# Side-chain replacements in a minibinder for a Chitinophaga hydrolase

The target is a metal-dependent hydrolase of the endonuclease/exonuclease/phosphatase family from Chitinophaga.

Target sequence: MIKPFISLLLLCAGAYTASAGNRDTLRIMTYNIHHCNPPTKSKSGEIEVEAIARVINAQKPDLVALQEVDVRTGRAGGVDQAAMLASQTGMQVYFAKAIDHDGGDYGVAILSRLPLSDMQTIHLPETANPGSEDRVIAIAKVTLRGGKNIIFASTHLDVSNAAVRDEQATEINKIAAGNKLPFILAGDLNCKPESASYQILLQRFTPSCTDCAFTIPVNHPNRVIDHILWTNAKRFRAATSKVINEPYPSDHLPVVAEVLIR

Starting minibinder sequence: MAEEYRRKLREILRENPELAEIFPVDVAAMDDDDVRSLFNFLAEGLAEGDPGDEEYMEYMRDRFIDRIEYHARQRAR

Predicted complex (target, then binder):
């Protein structure tokens, strides 16, 4: 005897959208990590690489621009922070040295879950003040899951001299103009959106936000100097942009943006 | 010469005791480039009204002190 049970299977397929796993959506992070020295540990000089890695891992970024990275400096206890962060996040790393510091190297880095190629370090100008600390931009080609290529860059612009920052912003625009690929710039640009240096970048770059949350100081943030920007606004569209409230690991708050690439 | 920048830096710190407390530096021992950089930072900050933001000034203090002390030790060699 056949049992005539009517199982009414309501297919609510119209309300469920599967994640586009092969769509080119990027989570991008920028983080000035202060050589992994928490601000509450400033006097002791204690280094906590795992505190930085925990923040990165919680955000699950595809790409991270790091600033203030120590590689085998005395103050960092001789550790390679770029390599340690790569290991603790399971990401590839490219370290770009800016200066010698305390017996080791100091600079910026790129972390990536995506294939990197054509990695290079470009020195930025400081003609307006030769006493400024030497700065670099780390640049890499990134192959996205859909096979398209972009450029990703990490940089840290001059802290004390607006004319030097203007030169550096101008040079970054020239570097971006020389490249046919979409270009994502991320870093501690040491400038507010109303500054001349930021406005120079906007000649070629679109910012990830227009009403950006603040990144410093970490306990009472009142200015934004950490930014994510990109060229080719028709191919890039920001989905989200936020500052992550993690005031312990560094004296900067990280910025995370999600972007669609067409 | 850097002597004009040292004079200007001493003057700013003398005229602004709160900044001298935040930046307890030995101007005579500082590297010439650090003197110029700190003076430019303080002068820019005074023009923008930033010196009253104590947490921001402590943030900037921490970033300058390591560099100043490192460069001063290099000069003493």
């Amino acid at each position: 005897m056949i049992k005539p049970f009517i199982s009414l299977l309501l297919l609510c397929a119209g309300a469920y959208t599967a994640s586009a796993g092969n769509r080119d959506t990027l989570r991008i992070m920028t983080y000035n990590i202060h050589h992994c020295n928490p601000p509450t540990k400033s006097k002791s000089g204690e280094i906590e690489v795992e505190a930085i890695a925990r923040v990165i891992n919680a955000q699950k970024p595809d790409l991270v621009a790091l600033q203030e990275v120590d590689v085998r400096t005395g103050r960092a206890g001789g550790v390679d922070q770029a390599a340690m962060l790569a290991s603790q996040t399971g990401m590839q790393v490219y370290f770009a040295k800016a200066i010698d510091h305390d017996g080791g190297d100091y600079g910026v880095a790129i972390l990536s879950r995506l294939p990197l190629s054509d990695m290079q370090t470009i020195h930025l100008p400081e003609t307006a003040n030769p006493g400024s600390e030497d700065r670099v931009i780390a640049i890499a080609k990134v192959t996205l899951r859909g096979g398209k290529n972009i450029i990703f860059a990490s940089t840290h612009l001059d802290v004390s001299n607006a004319a030097v920052r203007d030169e550096q912003a101008t040079e970054i625009n020239k570097i971006a103009a020389g490249n046919k690929l979409p270009f994502i710039l991320a870093g501690d640009l040491n400038c507010k959106p109303e500054s001349a240096s930021y406005q120079i970048l906007l000649q070629r770059f679109t910012p990830s936000c227009t009403d950006c949350a603040f990144t410093i100081p970490v306990n009472h943030p009142n200015r934004v100097i950490d930014h994510i920007l990109w060229t080719n606004a028709k191919r890039f569209r920001a989905a989200t942009s936020k500052v992550i409230n993690e005031p312990y690991p560094s004296d900067h708050l990280p910025v995370v943006a999600e972007v669609l690439i067409r | 010469m850097a002597e004009e920048y040292r004079r200007k830096l001493r003057e700013i710190l003398r005229e602004n005791p709160e900044l001298a407390e935040i930046f307890p530096v030995d101007v005579a021992a500082m590297d010439d480039d650090d003197v110029r950089s700190l003076f430019n930072f303080l002068a820019e900050g005074l023009a923008e009204g930033d010196p009253g933001d104590e947490e921001y000034m402590e943030y900037m203090r921490d970033r300058f002190i390591d560099r100043i002390e490192y460069h001063a030790r290099q000069r003493a060699r």

All structures and binding outcomes here are computed predictions, untested by experiment.

## Aspartate in place of Glu55

What happens with the shorter aspartate in place of Glu55, in the binder's fourth helix? The mutant is expected to reduce affinity, so the starting design remains the parent sequence. Glutamate lies against target Pro217 and Asn219 and hydrogen bonds to Asn219 and His220, including their backbones. The mutant cannot be placed reliably, but aspartate may lack the reach for these bonds.

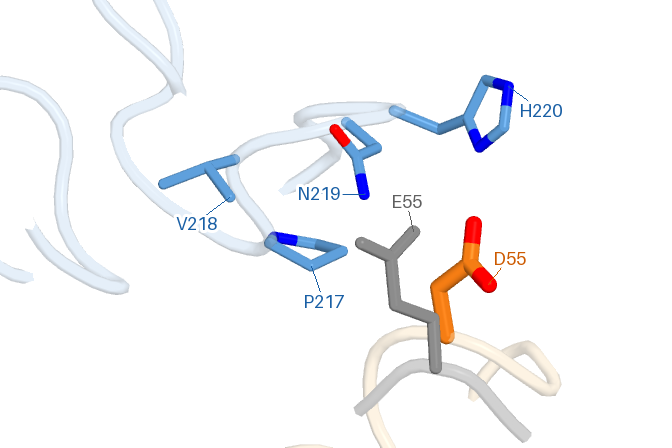
Aspartate (orange) in place of Glu55 (gray), with target Pro217, Val218, Asn219 and His220 in blue. Throughout, dashed lines are the polar contacts of just the one model drawn; the text goes by what most predictions agree on, which may be fewer bonds.

## Isoleucine in place of Glu55

How does a branched hydrocarbon fare, with isoleucine in place of Glu55? By the model, this mutant is less likely to bind, and it is set aside. Its position on the target is uncertain. Isoleucine could in principle rest against target Pro217, but its side chain cannot make glutamate's hydrogen bonds.

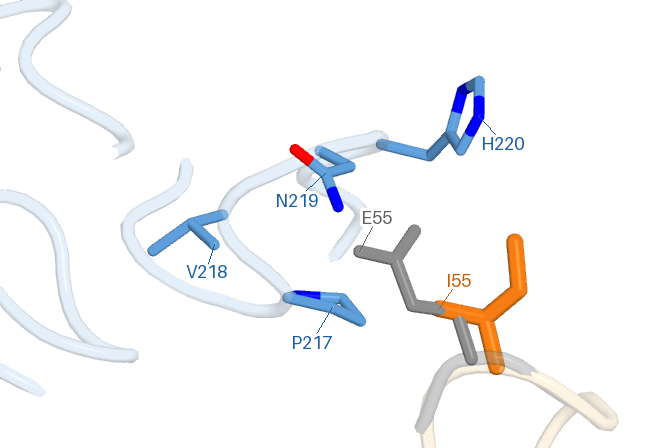
Isoleucine in place of Glu55, with target Pro217 through His220.

## Histidine in place of Tyr56

One residue along the helix, what does histidine in place of Tyr56 do? Predicted affinity falls, and the parent sequence stands. Tyrosine rests against target Ile216 and Arg223, while the mutant has no dependable bound arrangement. A more polar ring may be a poor partner for the hydrocarbon parts of those side chains.

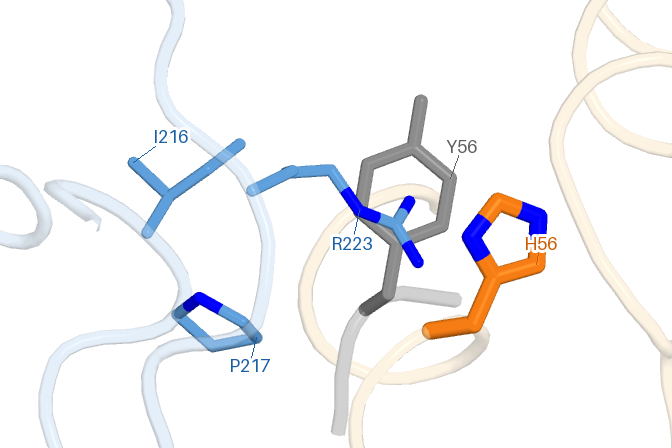
Histidine in place of Tyr56, overlaid on the parent's pose, with target Ile216, Pro217 and Arg223.

## Leucine in place of Glu55

Does branching farther from the backbone matter, with leucine in place of Glu55? This replacement is also expected to reduce affinity and is dropped. The model again finds no convincing placement. Together, the replacements here suggest that bonding to target Asn219 and His220 takes both glutamate's length and its polar tip.

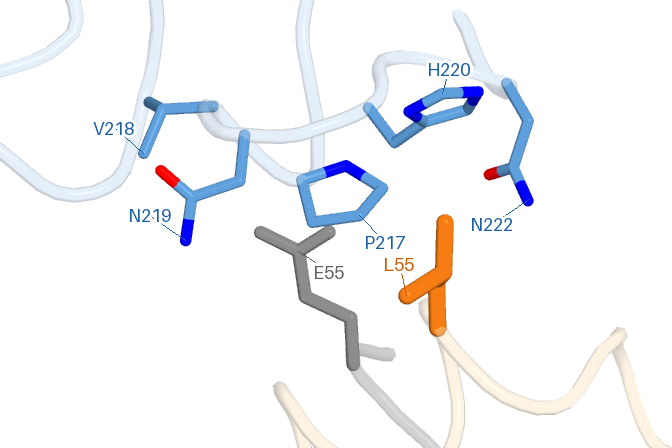
Leucine in place of Glu55, with target Pro217 through His220 and Asn222.

## Tyrosine in place of Asp50

What comes of tyrosine in place of Asp50, in the loop before the binder's fourth helix? Expected affinity stays about the same, and aspartate is retained. It only grazes target Arg223, and tyrosine finds no lasting partner, so there seems to be little to lose or gain.

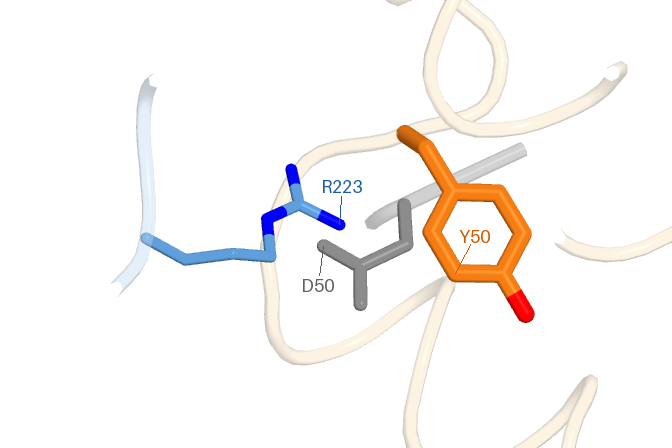
Tyrosine in place of Asp50, with target Arg223.

## Asparagine in place of Ser37

In the binder's third helix, what is the effect of asparagine in place of Ser37? It is expected to enhance affinity greatly, and this mutant becomes the parent sequence. Serine merely brushes target Ser160, whereas asparagine hydrogen bonds to target Asn129 and the backbone of Gly131. The longer amide appears to span a gap that the hydroxyl cannot. Elsewhere, binder Phe64 settles against target Ser160, and binder Arg67 comes near target Arg75 despite their shared positive charge.

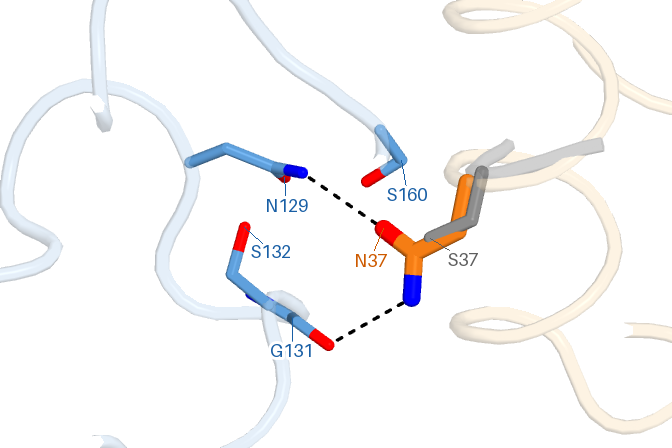
Asparagine in place of Ser37, with target Asn129, Gly131, Ser132 and Ser160.

## Alanine in place of Pro51

Back in the binder's loop, does alanine in place of Pro51 make a difference? The model rates this mutant more likely to bind, so alanine joins Asn37 in the parent sequence. The contacts do not explain why: neither residue holds on to the target, and binder Glu55 even loses its packing and hydrogen bonds with target Asn219. Removing proline's rigid ring might let the loop sit more comfortably.

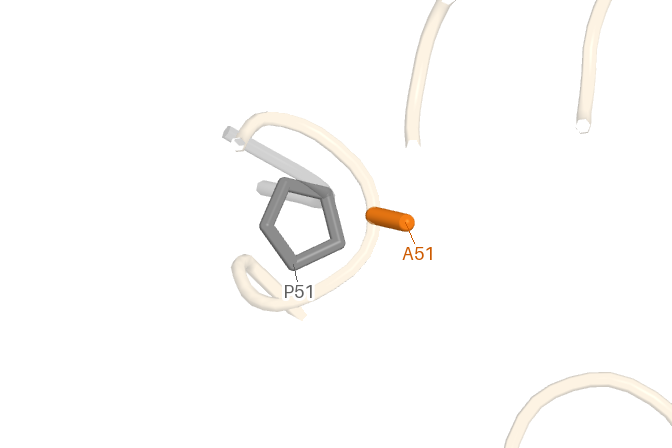
Alanine in place of Pro51, with no target residue near enough to draw.

## Glutamine in place of Glu44

What if the third helix gives up a charge, with glutamine in place of Glu44? The mutant is about as likely to bind, by the model, and Glu44 stays. Its salt bridge to target Arg165 gives way to hydrogen bonds with that arginine and the backbone of target Ala162, apparently an even trade.

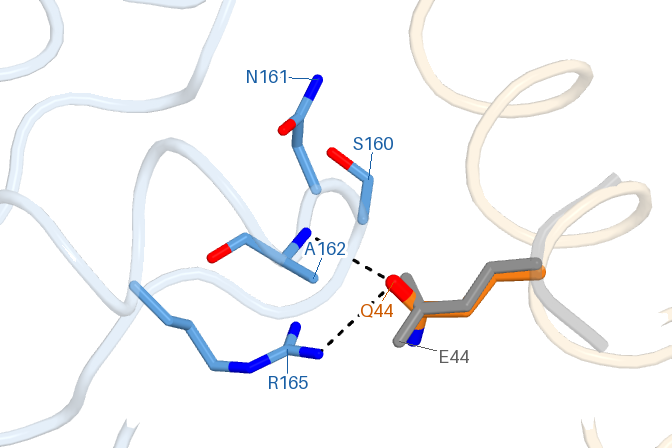
Glutamine in place of Glu44, with target Ser160, Asn161, Ala162 and Arg165.

## Serine in place of Asn37

With Ala51 now in the binder, how does serine in place of Asn37 compare? The reversal is expected to reduce affinity and is not kept. Serine skims target Gly131, Ser132 and Ser160 without asparagine's hydrogen bonds. Binder Arg67 gains packing and a hydrogen bond with target Tyr106, seemingly too little to compensate.

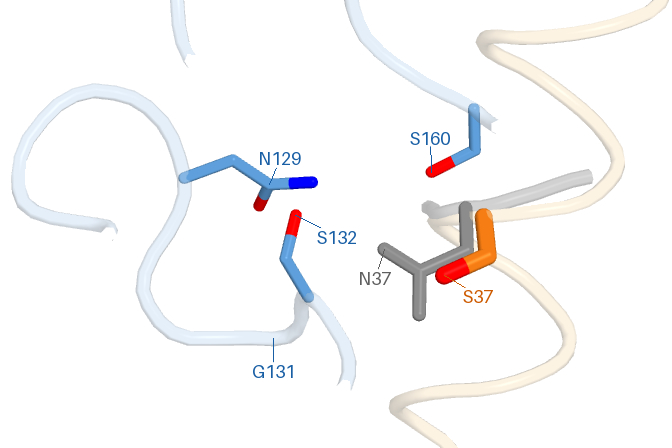
Serine in place of Asn37, with target Asn129, Gly131, Ser132 and Ser160.

## Glycine in place of Asn37

What about glycine in place of Asn37, removing the side chain altogether? Binding becomes far less likely in the model, so asparagine remains. The bonds to target Asn129 and Gly131 vanish, leaving faint contact with Ser160, and binder Arg67 and Tyr70 no longer lean on target His101. Glycine's flexibility may also loosen the helix.

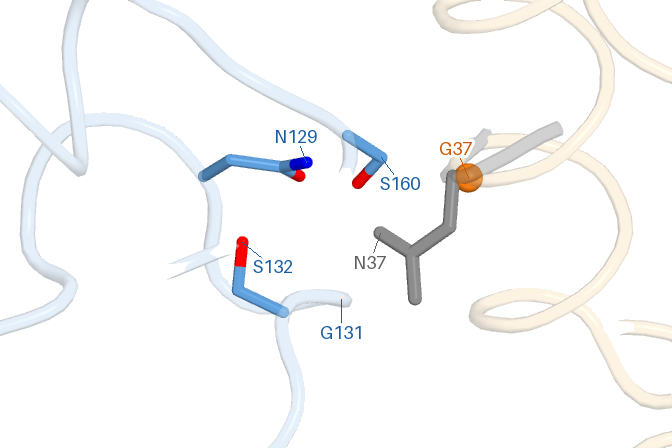
Glycine in place of Asn37, with target Asn129, Gly131, Ser132 and Ser160.

## Glutamine in place of Asn37

How does a longer amide behave, with glutamine in place of Asn37? A large drop in affinity is predicted, and the parent sequence is unchanged. Glutamine still bonds to the target's Gly131 backbone and lies against Ser132 and Ser160, but it misses Asn129. Binder Phe64 leaves target Ser160, while binder Arg67 picks up target Tyr106. The site seems to need an amide at just asparagine's length.

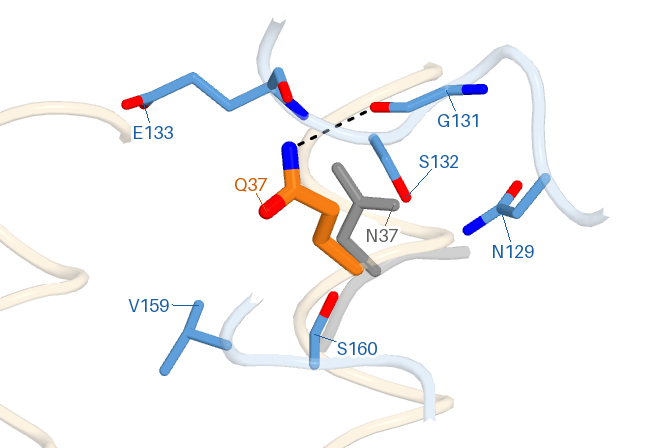
Glutamine in place of Asn37, with target residues including Asn129, Gly131, Ser132 and Ser160.

## Leucine in place of Tyr56

What follows from an aliphatic side chain in the fourth helix, leucine in place of Tyr56? This replacement is expected to enhance affinity, and it enters the parent sequence alongside Asn37 and Ala51. Leucine packs against target Ile216 and Arg223 just as tyrosine does. Given the histidine result, nonpolar surface probably matters more here than a ring.

Shifts elsewhere may contribute. Binder Asn40 and Phe41 meet target Ser160 and Val159 respectively, and the backbone of binder Asn37 hydrogen bonds to Ser160, although binder Tyr59 lets go of target Ile216 and His252.

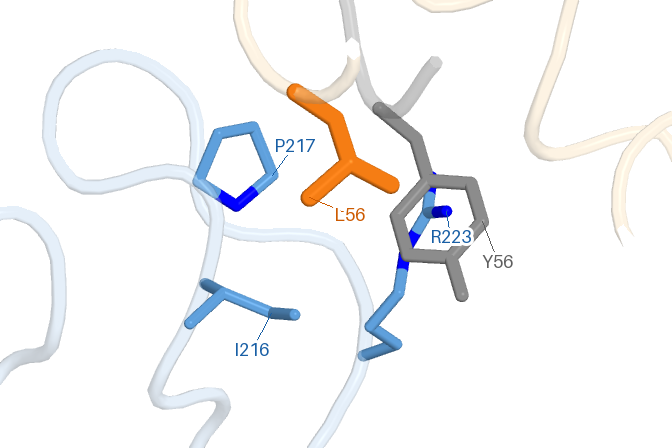
Leucine in place of Tyr56, with target Ile216, Pro217 and Arg223.

## Aspartate in place of Glu48

Does length count in the third helix, with aspartate in place of Glu48? Predicted affinity is essentially unchanged, and glutamate is kept. Either acid forms a salt bridge with target Lys192, whose flexible side chain can presumably adjust to the difference.

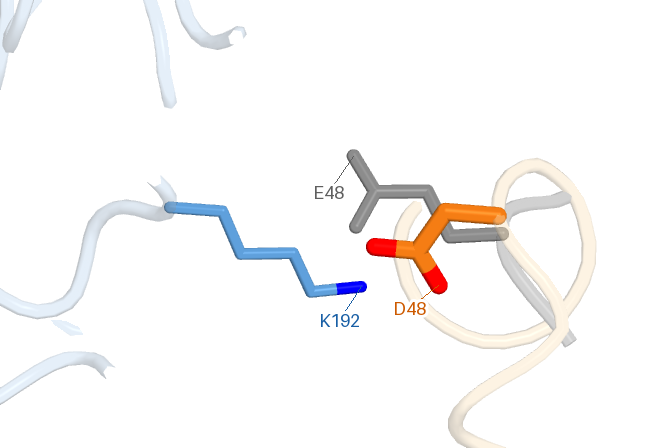
Aspartate in place of Glu48, with target Lys192.

## Glutamate in place of Arg67

What does reversing a charge in the fourth helix do, with glutamate in place of Arg67? The mutant is far less likely to bind, by the model, and is discarded. Although arginine sits near the positive target Arg75, it forms a salt bridge with Glu133, hydrogen bonds to His101 and lies against His101 and Tyr106. Glutamate keeps a bond to His101 but faces the negative Glu133, probably turning attraction into repulsion. The third-helix contacts that came with Leu56 also disappear, though binder Phe41 meets target Ser160 and binder Tyr59 regains target His252.

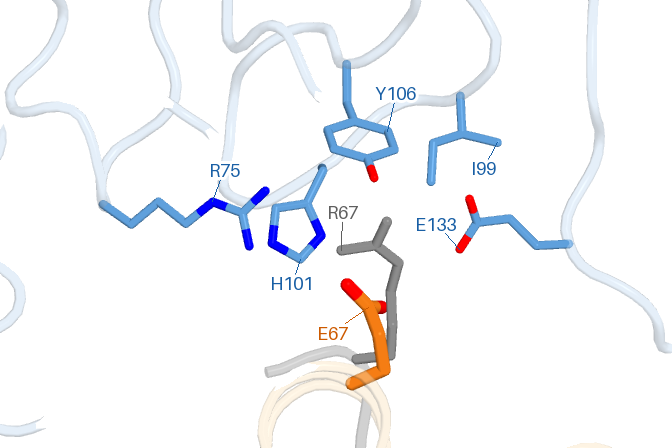
Glutamate in place of Arg67, with target Arg75, Ile99, His101, Tyr106 and Glu133.

## Tyrosine in place of Arg67

How does an uncharged ring do, with tyrosine in place of Arg67? It is expected to reduce affinity sharply, so arginine stays. Tyrosine hydrogen bonds to the target's Gly131 backbone but reproduces neither the Glu133 salt bridge nor the packing against His101 and Tyr106. Among other shifts, binder Asp50 loses its salt bridge to target Lys192. Bulk alone appears insufficient.

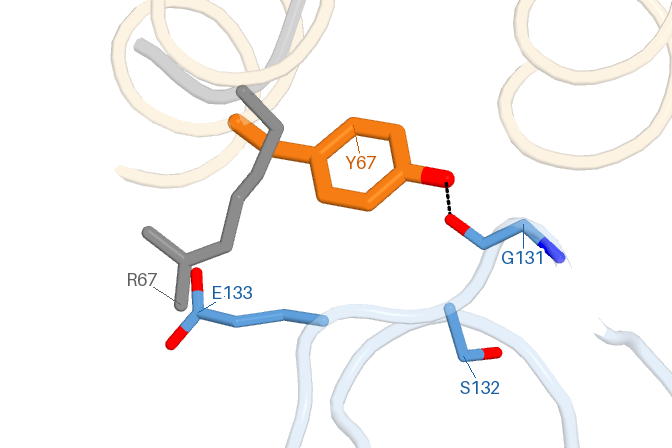
Tyrosine in place of Arg67, with the parent binder overlaid on the new pose beside target Gly131, Ser132 and Glu133.

## Asparagine in place of Arg67

What happens with a small neutral amide, asparagine in place of Arg67? The model makes this mutant much less likely to bind, and it is not carried forward. Asparagine hardly reaches target His101 and Glu133. Binder Asp66 loses its salt bridge to target Arg75, and binder Asp62 switches its hydrogen bond from target His34 to Ser42. The replacements at this position all suggest a need for length and positive charge together.

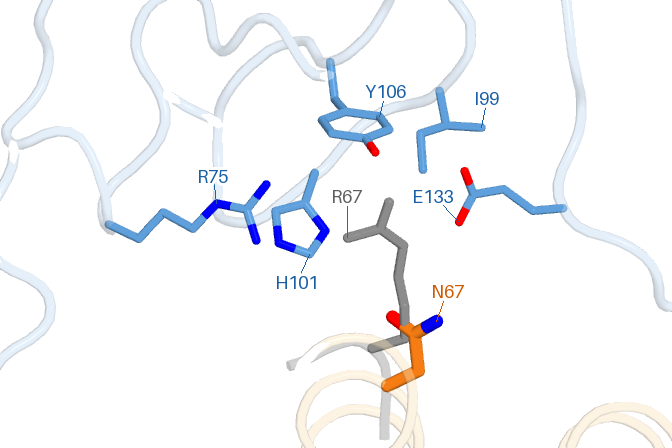
Asparagine in place of Arg67, with target Arg75, Ile99, His101, Tyr106 and Glu133.

## What this target wants from a binder

The best design overall has asparagine in place of Ser37, alanine in place of Pro51 and leucine in place of Tyr56. By the model, it is far more likely to bind than the start, and its interface is predicted with confidence.

Final sequence: MAEEYRRKLREILRENPELAEIFPVDVAAMDDDDVRNLFNFLAEGLAEGDAGDEELMEYMRDRFIDRIEYHARQRAR

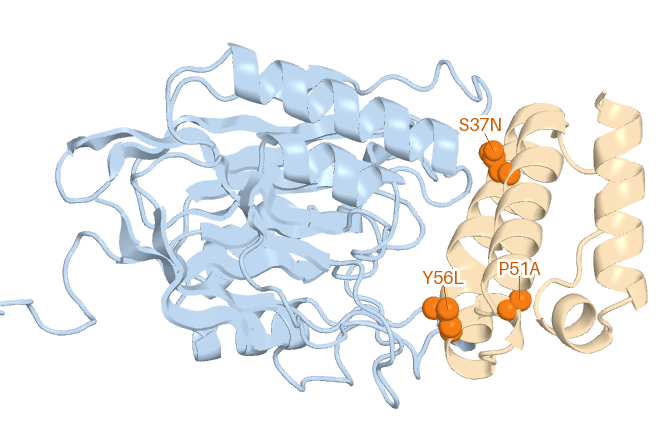
The whole final complex, with the target pale blue, the binder pale orange and side chains that differ from the start as orange spheres.

In the binder's third helix, the predictions favor asparagine at position 37, bonded to the target's Gly131 backbone. Its earlier bond to target Asn129 is absent from the final complex, so that bond may not be the whole explanation. Binder positions 44 and 48 are more forgiving: glutamate or glutamine suits target Arg165, and either acid suits target Lys192. In the loop, alanine is preferred to proline at position 51.

In the fourth helix, the predictions favor glutamate at 55 beside target Asn219, nonpolar leucine at 56 against target Ile216 and Arg223, and arginine at 67 reaching target Glu133, His101 and Tyr106. The modelled interface also includes salt bridges from binder Asp53 to target Arg223 and from binder Arg63 to target Glu68 and Asp251, plus packing by binder Tyr59 and Tyr70, though no mutant tests these positions.

The predictions argue against shortening or lengthening binder Asn37, a shorter acid or a hydrocarbon at 55, histidine at 56, and giving up the long, positive side chain at 67.